Designing a minibinder for a bacterial alkylhydroperoxidase

The binder covers a patch of helices and loops on a bacterial alkylhydroperoxidase, where methionines and aromatic rings lie among polar and charged side chains.

Target sequence: MAQTERPLSLPARTEADPDPAVAEALAKAKAQTGMIPNMYARMANVPGLLDAYLGGYNAFRKNSEFTPAEQEIILLTISRVNGCTYCVAAHSAIADMNKVPTEVTDALRDGKPLPDARLDALSTFTAAFVESRGLPTAAQVDAFLAAGYTETDILQILLAVSVKTISNYANHLFHTPVDGMFAHRAWEE

Starting binder sequence: GIMDEVEAAKKNYPGMFLFFVEYGKVAFGVDVDDEEEYEALSIFILGVNDYRDAWKNGESYDDVDEKMKDYLSDDEIEAAKQVVENVYNLV

The two are predicted to dock like this:
């Protein structure tokens, strides 16, 4: 299980926090997502961390040329490689609502190939990118481009990896409990 | 009718209803405790799903608006559209 031996003892914060920077960061998060997930409440101990996460995540969702399904594949792949139980559960549930087939989310959760060759190339490159610490081989880059993706897409994957490193590692550190709305897609490595 | 659509959606996408029952508690303070309230929430969830499908496919909301006006208030329709965006940005 990808969790630190000693969880951080910092508390979950709320939008009623006496520190105005914490309160403002959580109010912004709530406006963006309709509620404050357990993960955001913990990130808010460093308001700039939460702000960076919200901004980067929104930029990936809003400005990438990836389809919603491709975005889900990228986010779930990163979270699976990092072993984040919280984010695998969360992104499995969100992928379902974006009508990603259960066959695809099962394969991603198990680290298995996807049935669609183009989407499999996307997941394969994303996993290699995370595992290599951003040092994909020439063959890996060539295979990704040959599948019809672009060098700009590689930079969008870098953005997604950066953003999900914040969330995956925050959840490693906090042992963040999975929110109720994600619990039906609970996952352990 | 609409309740037949709801029952079909619950059968085909049970996770969506599990998600939104819990999301509704924390996002709207809605903790349904009788069948009438749960039916109303289920119709709202169907509306959210229909708006999400239109948005995902790059379609206008016009057909979904026309359908959902029979079941949801104007405020509920606006809330459903906001939920699409909020959940898209979630975690």
């Amino acid at each position: 299980m990808a969790q630190t031996e000693r969880p951080l003892s910092l508390p979950a914060r709320t939008e009623a926090d006496p520190d105005p920077a914490v309160a403002e960061a959580l109010a912004k998060a709530k406006a963006q997502t309709g509620m404050i997930p357990n993960m955001y409440a913990r990130m808010a101990n460093v308001p700039g961390l939460l702000d960076a996460y919200l901004g980067g995540y929104n930029a990936f969702r809003k400005n990438s040329e990836f389809t919603p399904a491709e975005q889900e594949i990228i986010l779930l792949t990163i979270s699976r490689v990092n072993g984040c139980t919280y984010c695998v559960a969360a992104h499995s549930a969100i992928a379902d609502m974006n009508k990603v087939p259960t066959e695809v989310t099962d394969a991603l959760r198990d680290g298995k190939p996807l049935p669609d060759a183009r989407l499999d190339a996307l997941s394969t490159f994303t996993a290699a990118f995370v595992e290599s610490r951003g040092l994909p081989t020439a063959a890996q880059v060539d295979a990704f481009l040959a599948a019809g993706y672009t060098e700009t897409d590689i930079l969008q994957i870098l953005l997604a990896v950066s953003v999900k490193t914040i969330s995956n590692y925050a959840n490693h550190l906090f042992h963040t409990p999975v929110d109720g709305m994600f619990a039906h897609r609970a996952w352990e490595e | 009718g609409i309740m037949d659509e709801v029952e079909a959606a619950k059968k085909n996408y049970p996770g969506m209803f599990l998600f939104f029952v819990e999301y509704g508690k924390v996002a709207f303070g809605v903790d349904v405790d009788d069948e009438e309230e749960y039916e109303a929430l289920s119709i709202f969830i169907l509306g959210v799903n229909d708006y999400r499908d239109a948005w995902k496919n790059g379609e206008s909301y016009d057909d979904v608006d026309e359908k959902m006006k029979d079941y949801l208030s104007d405020d509920e329709i606006e809330a459903a559209k906001q939920v699409v965006e909020n959940v898209y940005n979630l975690v």

All structures and effects on binding here are computed, not measured. At the start, the binder's second helix lies against target Met35, Met97, Met181 and Phe182, and its third helix meets target Asn98 and Lys99. Its fifth helix and short tail run past target Thr33, Tyr57 and Arg61. Every substitution is in the binder, and each mutant is made from and compared with the best design so far, the baseline.

1. Before we order proline in place of Met16, does it hurt binding? Prediction: no, it is essentially neutral. Proline rests against target Met97 from the second helix, as methionine does. Binder Tyr13 and Asn49 let go of target Lys99, and binder Arg52 loses its hydrogen bond to target Asn98, at no evident cost. The baseline stands.

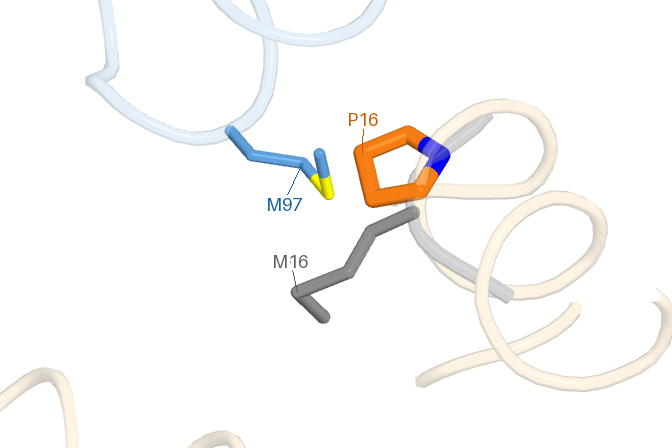
Proline (orange) in place of binder Met16 (gray), with target Met97 in blue. In every panel, a dashed line is a polar contact in that particular model; the description keeps to bonds found in a majority of the models.

2. Is histidine in place of Asn86 likely to hurt the interaction? Prediction: no, it probably stays the same. This fifth-helix position keeps touching target Thr33 and Gly34, while histidine also reaches target Gln32 and hydrogen-bonds to the backbone of target Ala31. Added contacts need not mean added affinity, and Asn86 stays.

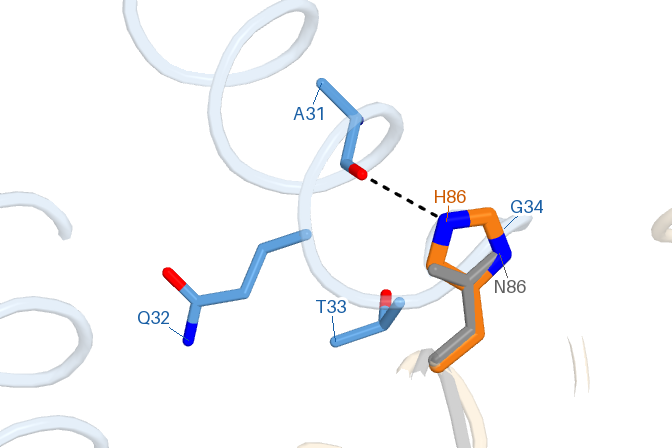
Histidine in place of Asn86, beside target Ala31, Gln32, Thr33 and Gly34.

3. Is it true that leucine in place of Phe19 leaves binding unaffected? Prediction: no, binding drops. From the second helix, the ring lies against target Met97, Met181 and Phe182, whereas leucine touches target Ala93 and Ile94. A broad aromatic face probably suits those sulfur-bearing and aromatic neighbors better than a smaller, branched chain. We keep Phe19.

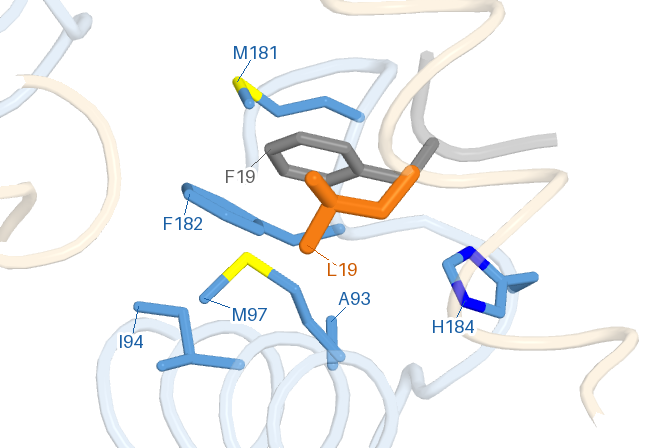
Leucine in place of Phe19, among target Ala93, Ile94, Met97, Met181 and Phe182.

4. What happens with lysine in place of Leu18, alanine in place of Asp53 and glutamate in place of Leu90? Prediction: binding likely falls sharply. On the second helix, Lys18 still touches target His184, but on the third, Ala53 gives up the salt bridge to target Lys99. In the tail, Leu90 lies against target Thr33, Pro37 and Phe182, its backbone hydrogen-bonded to target Tyr57. Glutamate trades all this for a salt bridge to target Lys62, and the whole binder shifts. Charge may be unwelcome in that largely nonpolar site, though no single substitution can be blamed. None is kept.

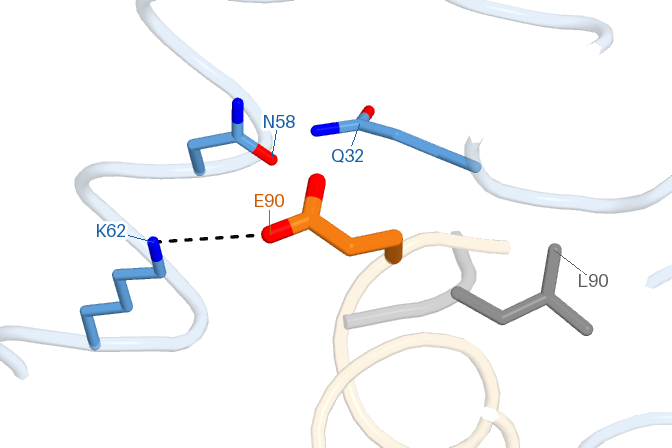
Glutamate in place of Leu90, with the old binder laid onto the new pose, near target Gln32, Asn58 and Lys62.

5. Suppose we introduce tyrosine in place of Phe20 and threonine in place of both Glu85 and Asn89: what happens? Prediction: binding stays put. On the second helix, Tyr20 preserves an aromatic contact with target Met97. On the fifth, position 85 only grazes target Gln32 either way, while Thr89 stays against that glutamine and exchanges a hydrogen bond to target Asn58 for one to the glutamine's backbone. The baseline is unchanged.

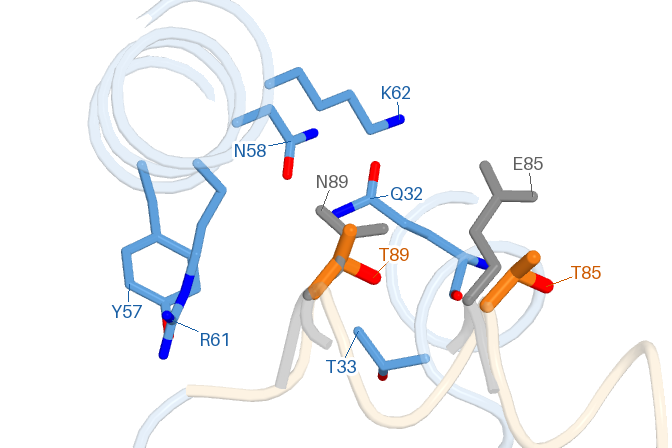
Threonines in place of Asn89 and Glu85, near target Gln32, Thr33 and Asn58.

6. Would a mutant with alanine in place of Tyr88 and aspartate in place of Leu90 outcompete the baseline? Prediction: no, it plausibly loses by a wide margin. Alanine gives up the fifth-helix tyrosine's hydrogen bonds to target Arg61 and Gln71. Aspartate keeps the backbone bond to target Tyr57 but none of leucine's packing. Either loss could matter, although an acid at position 90 again accompanies a large drop. We keep neither.

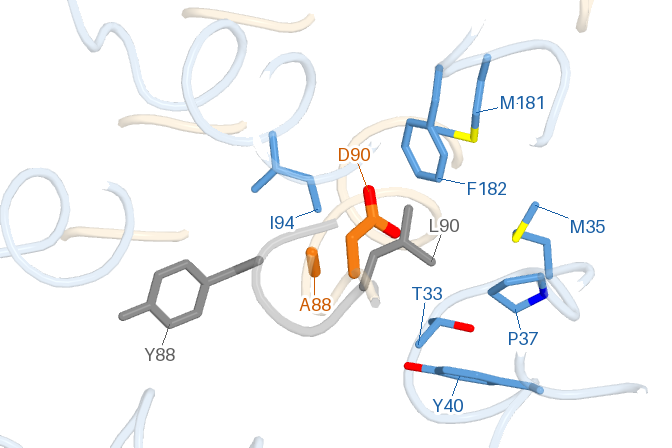
Aspartate in place of Leu90 and alanine in place of Tyr88, with target Thr33, Pro37 and Phe182.

7. Before we order leucine in place of Asn49 and methionine in place of Leu90, do they hurt binding? Prediction: no, they actually help. Leu49, on the third helix, loses asparagine's hydrogen bond to target Lys99 and makes no lasting contact. Met90 leaves target Pro37 but adds target Met35 and Met181 to leucine's other partners. Its long, flexible chain may fit better among the methionines, though the two substitutions are not tested apart. Both enter the baseline.

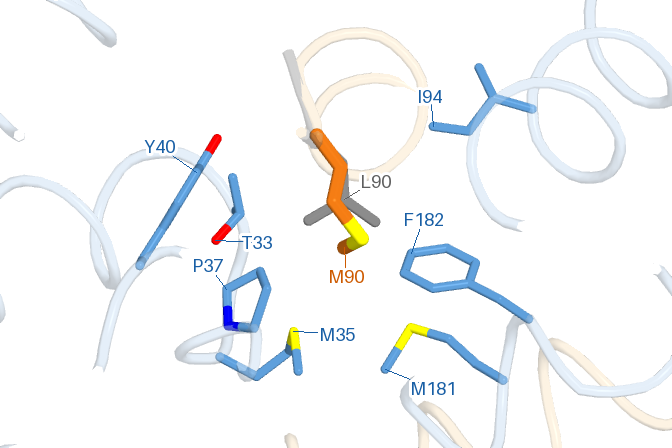
Methionine in place of Leu90, among target Thr33, Met35, Pro37, Met181 and Phe182.

8. Is phenylalanine in place of Asn86 likely to weaken the interaction? Prediction: no, it probably holds steady. Asparagine here touches target Thr33, and the ring spreads onto target Gln32 and Gly34 too. This rather polar stretch may offer little reward for being covered. Asn86 remains.

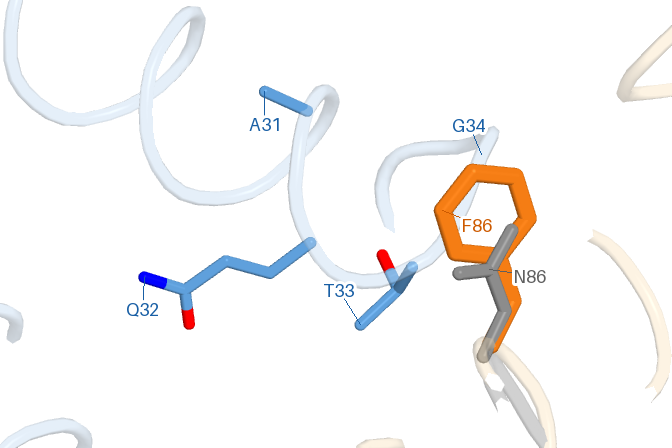
Phenylalanine in place of Asn86, beside target Gln32, Thr33 and Gly34.

9. Is binding unaffected by aspartate in place of Phe20 together with serine in place of Asn89? Prediction: no, it drops steeply. Asp20 loses the ring's contact with target Met97, and other second-helix contacts fall away. Ser89 gains a backbone hydrogen bond to target Gln32, which Asn89 only brushes in this baseline. Putting a charge beside a methionine is the likelier cause, but it is not isolated. Both are set aside.

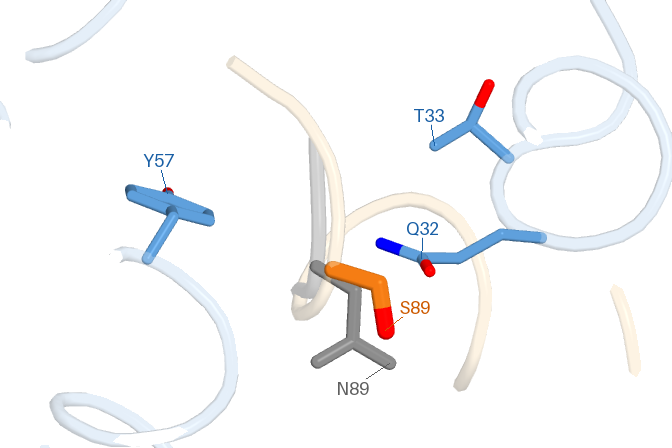
Serine in place of Asn89, with target Gln32, Thr33 and Tyr57.

10. What happens to binding with valine in place of Lys56? Prediction: it likely goes up. The third-helix lysine lies against target Lys99 and makes a backbone hydrogen bond to it, while valine nestles against target Asn98 and Lys99. Removing a positive charge next to another may relieve repulsion. Elsewhere, binder Met16 regains target Met97. Val56 joins the baseline.

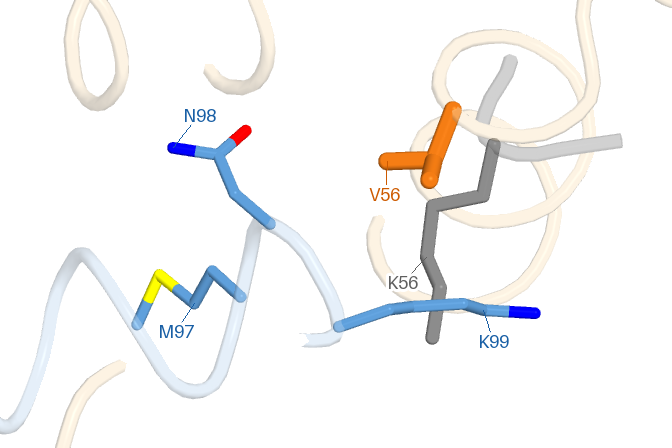
Valine in place of Lys56, beside target Met97, Asn98 and Lys99.

11. Suppose we put lysine in place of Asn86: what follows? Prediction: binding stays put. Lysine keeps the contact with target Thr33 and adds target Gln32. With histidine, phenylalanine and lysine all matching asparagine, this position seems indifferent to quite different chemistries. The baseline holds.

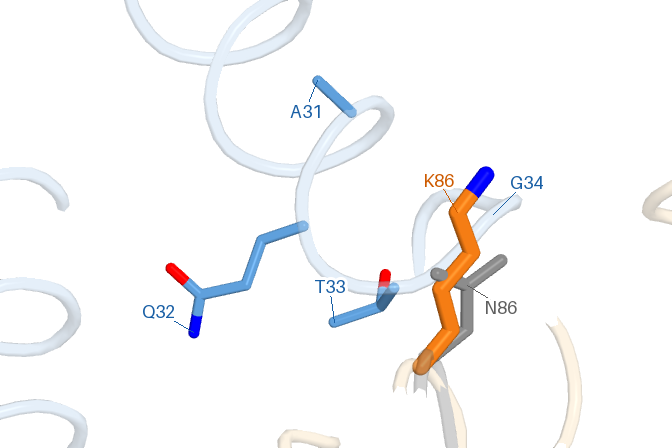
Lysine in place of Asn86, beside target Gln32 and Thr33.

12. Would a mutant with glutamate in place of Met90 outcompete the baseline? Prediction: no, it plausibly loses heavily. Glutamate still touches target Thr33 and hydrogen-bonds to target Gln32, but it abandons target Met35, Met181 and Phe182, along with the backbone bond to target Tyr57. This time the acid is the only substitution, and its new polar contact apparently cannot repay the lost packing. Met90 stays.

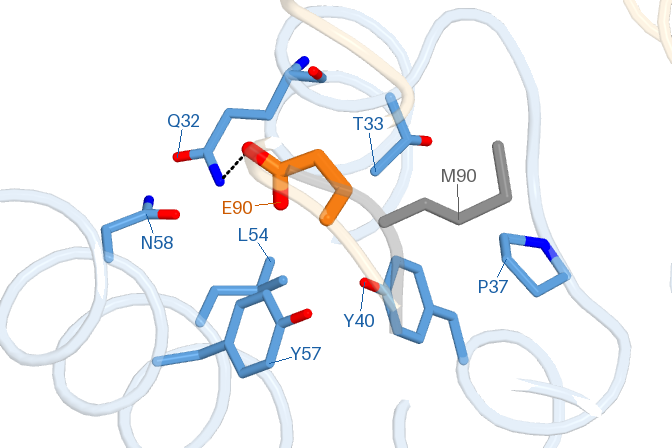
Glutamate in place of Met90, near target Gln32, Thr33 and Tyr57.

13. Before we order glutamate in place of Met16, leucine in place of Phe20 and phenylalanine in place of Trp55, does binding suffer? Prediction: no, it improves. Glu16 still touches target Asp96 and Met97, Leu20 still meets that methionine, and third-helix Phe55 skims target Asn98 as tryptophan does. These unchanged contacts do not explain the gain. Small adjustments elsewhere may contribute: binder Leu18 returns to target His184, binder Arg52 hydrogen-bonds to the backbone of target Asp96, and binder Asp53 settles against target Lys99. All three substitutions are carried forward.

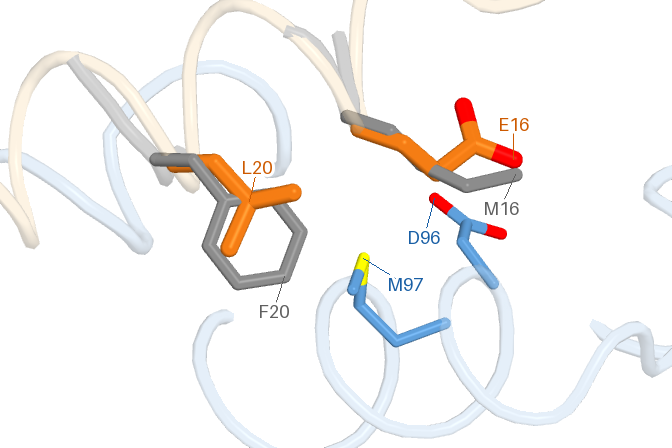
Glutamate in place of Met16 and leucine in place of Phe20, with target Asp96 and Met97.

14. Is asparagine in place of Met90 likely to hurt the interaction? Prediction: yes, it likely does. Asparagine retains target Thr33 and the backbone bond to target Tyr57, but loses target Met35, Met181 and Phe182. Since it is uncharged, the drop suggests that nonpolar packing matters here in its own right. We keep Met90.

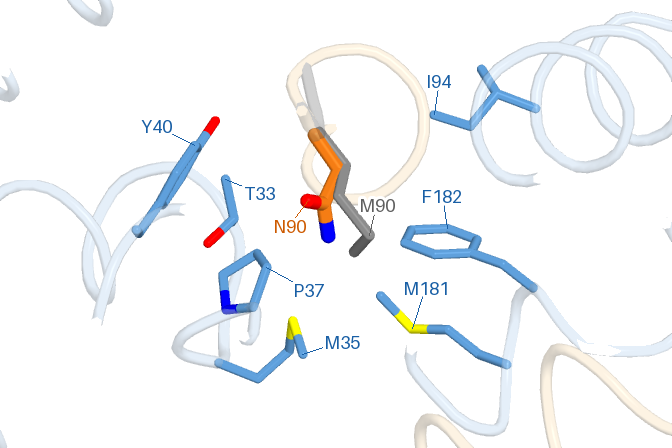
Asparagine in place of Met90, among target Thr33, Met35, Met181 and Phe182.

15. Is it true that isoleucine in place of Phe19 and leucine in place of Arg52 make no difference? Prediction: no, binding drops. Ile19 keeps target Ala93, Met181 and His184 and gains target Met97, but loses target Phe182. On the third helix, Leu52 still touches target Met97, without arginine's hydrogen bonds to the target backbone or its contact with target Lys99. Both replacements for Phe19 lose the contact between aromatic rings, a plausible cause, although Leu52 may contribute. Neither substitution is kept.

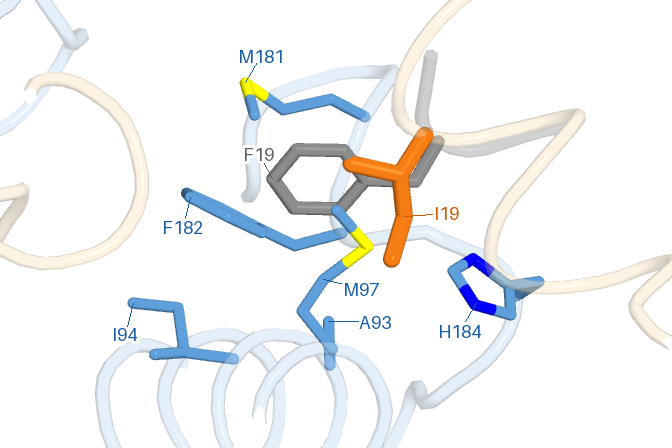
Isoleucine in place of Phe19, among target Ala93, Met97, Met181, Phe182 and His184.

16. Would a mutant with phenylalanine in place of Arg52 and serine in place of Tyr88 outcompete the baseline? Prediction: plausibly not, as they look evenly matched. Phe52 lies against target Met97 and Asn98 without arginine's hydrogen bonds. Ser88 keeps a backbone bond to target Arg61 but loses target Pro68 and Gln71. Binder Asp53 also loses its salt bridge to target Lys99. These contacts may be dispensable, or the new ring may offset their loss. The baseline stands.

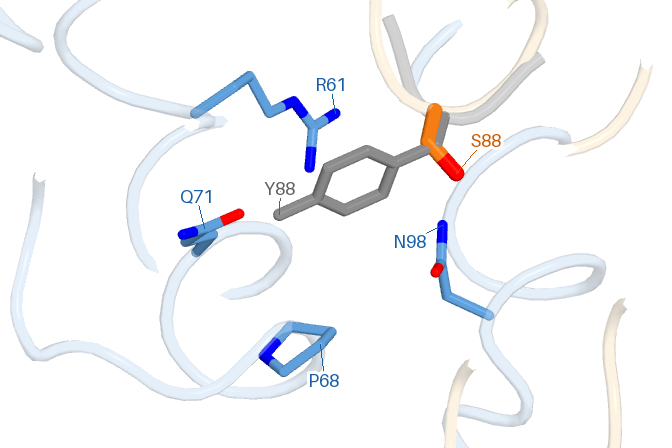
Serine in place of Tyr88, with target Arg61, Pro68, Gln71 and Asn98.

The best design overall is mutant 13, which carries Glu16, Leu20, Leu49, Phe55, Val56 and Met90 and is predicted to bind far better than the start.

Final binder sequence: GIMDEVEAAKKNYPGEFLFLVEYGKVAFGVDVDDEEEYEALSIFILGVLDYRDAFVNGESYDDVDEKMKDYLSDDEIEAAKQVVENVYNMV

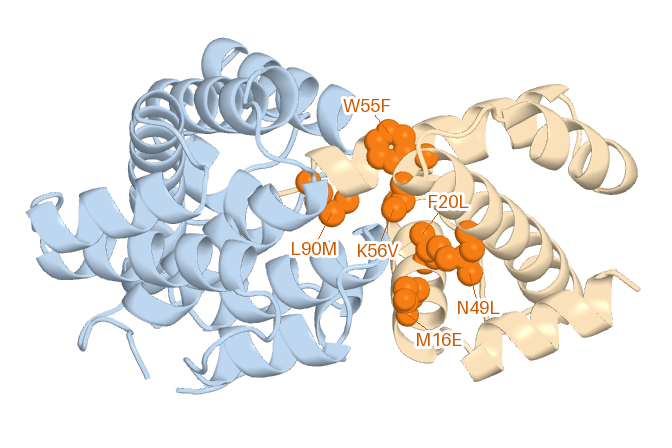
The final complex, with the target pale blue, the binder pale orange and side chains that differ from the start as orange spheres.

So what does this target want? The predictions favor nonpolar side chains against target Met35, Met97, Met181 and Phe182. On the binder, that means an aromatic ring at 19, methionine or leucine at 90 (methionine in the best design), and probably a sizeable, uncharged residue at 20. Valine is preferred to lysine at 56, beside target Lys99. Binder Tyr23 and the terminal Val91 also pack and hydrogen-bond in the modelled interface, but no mutant tests them.

Binder position 86 tolerates varied side chains without gain, and 16 also appears permissive. The predictions argue against trading Phe19 for a branched aliphatic residue, probably against aspartate at 20, and most clearly against a polar or, worse, acidic side chain at 90.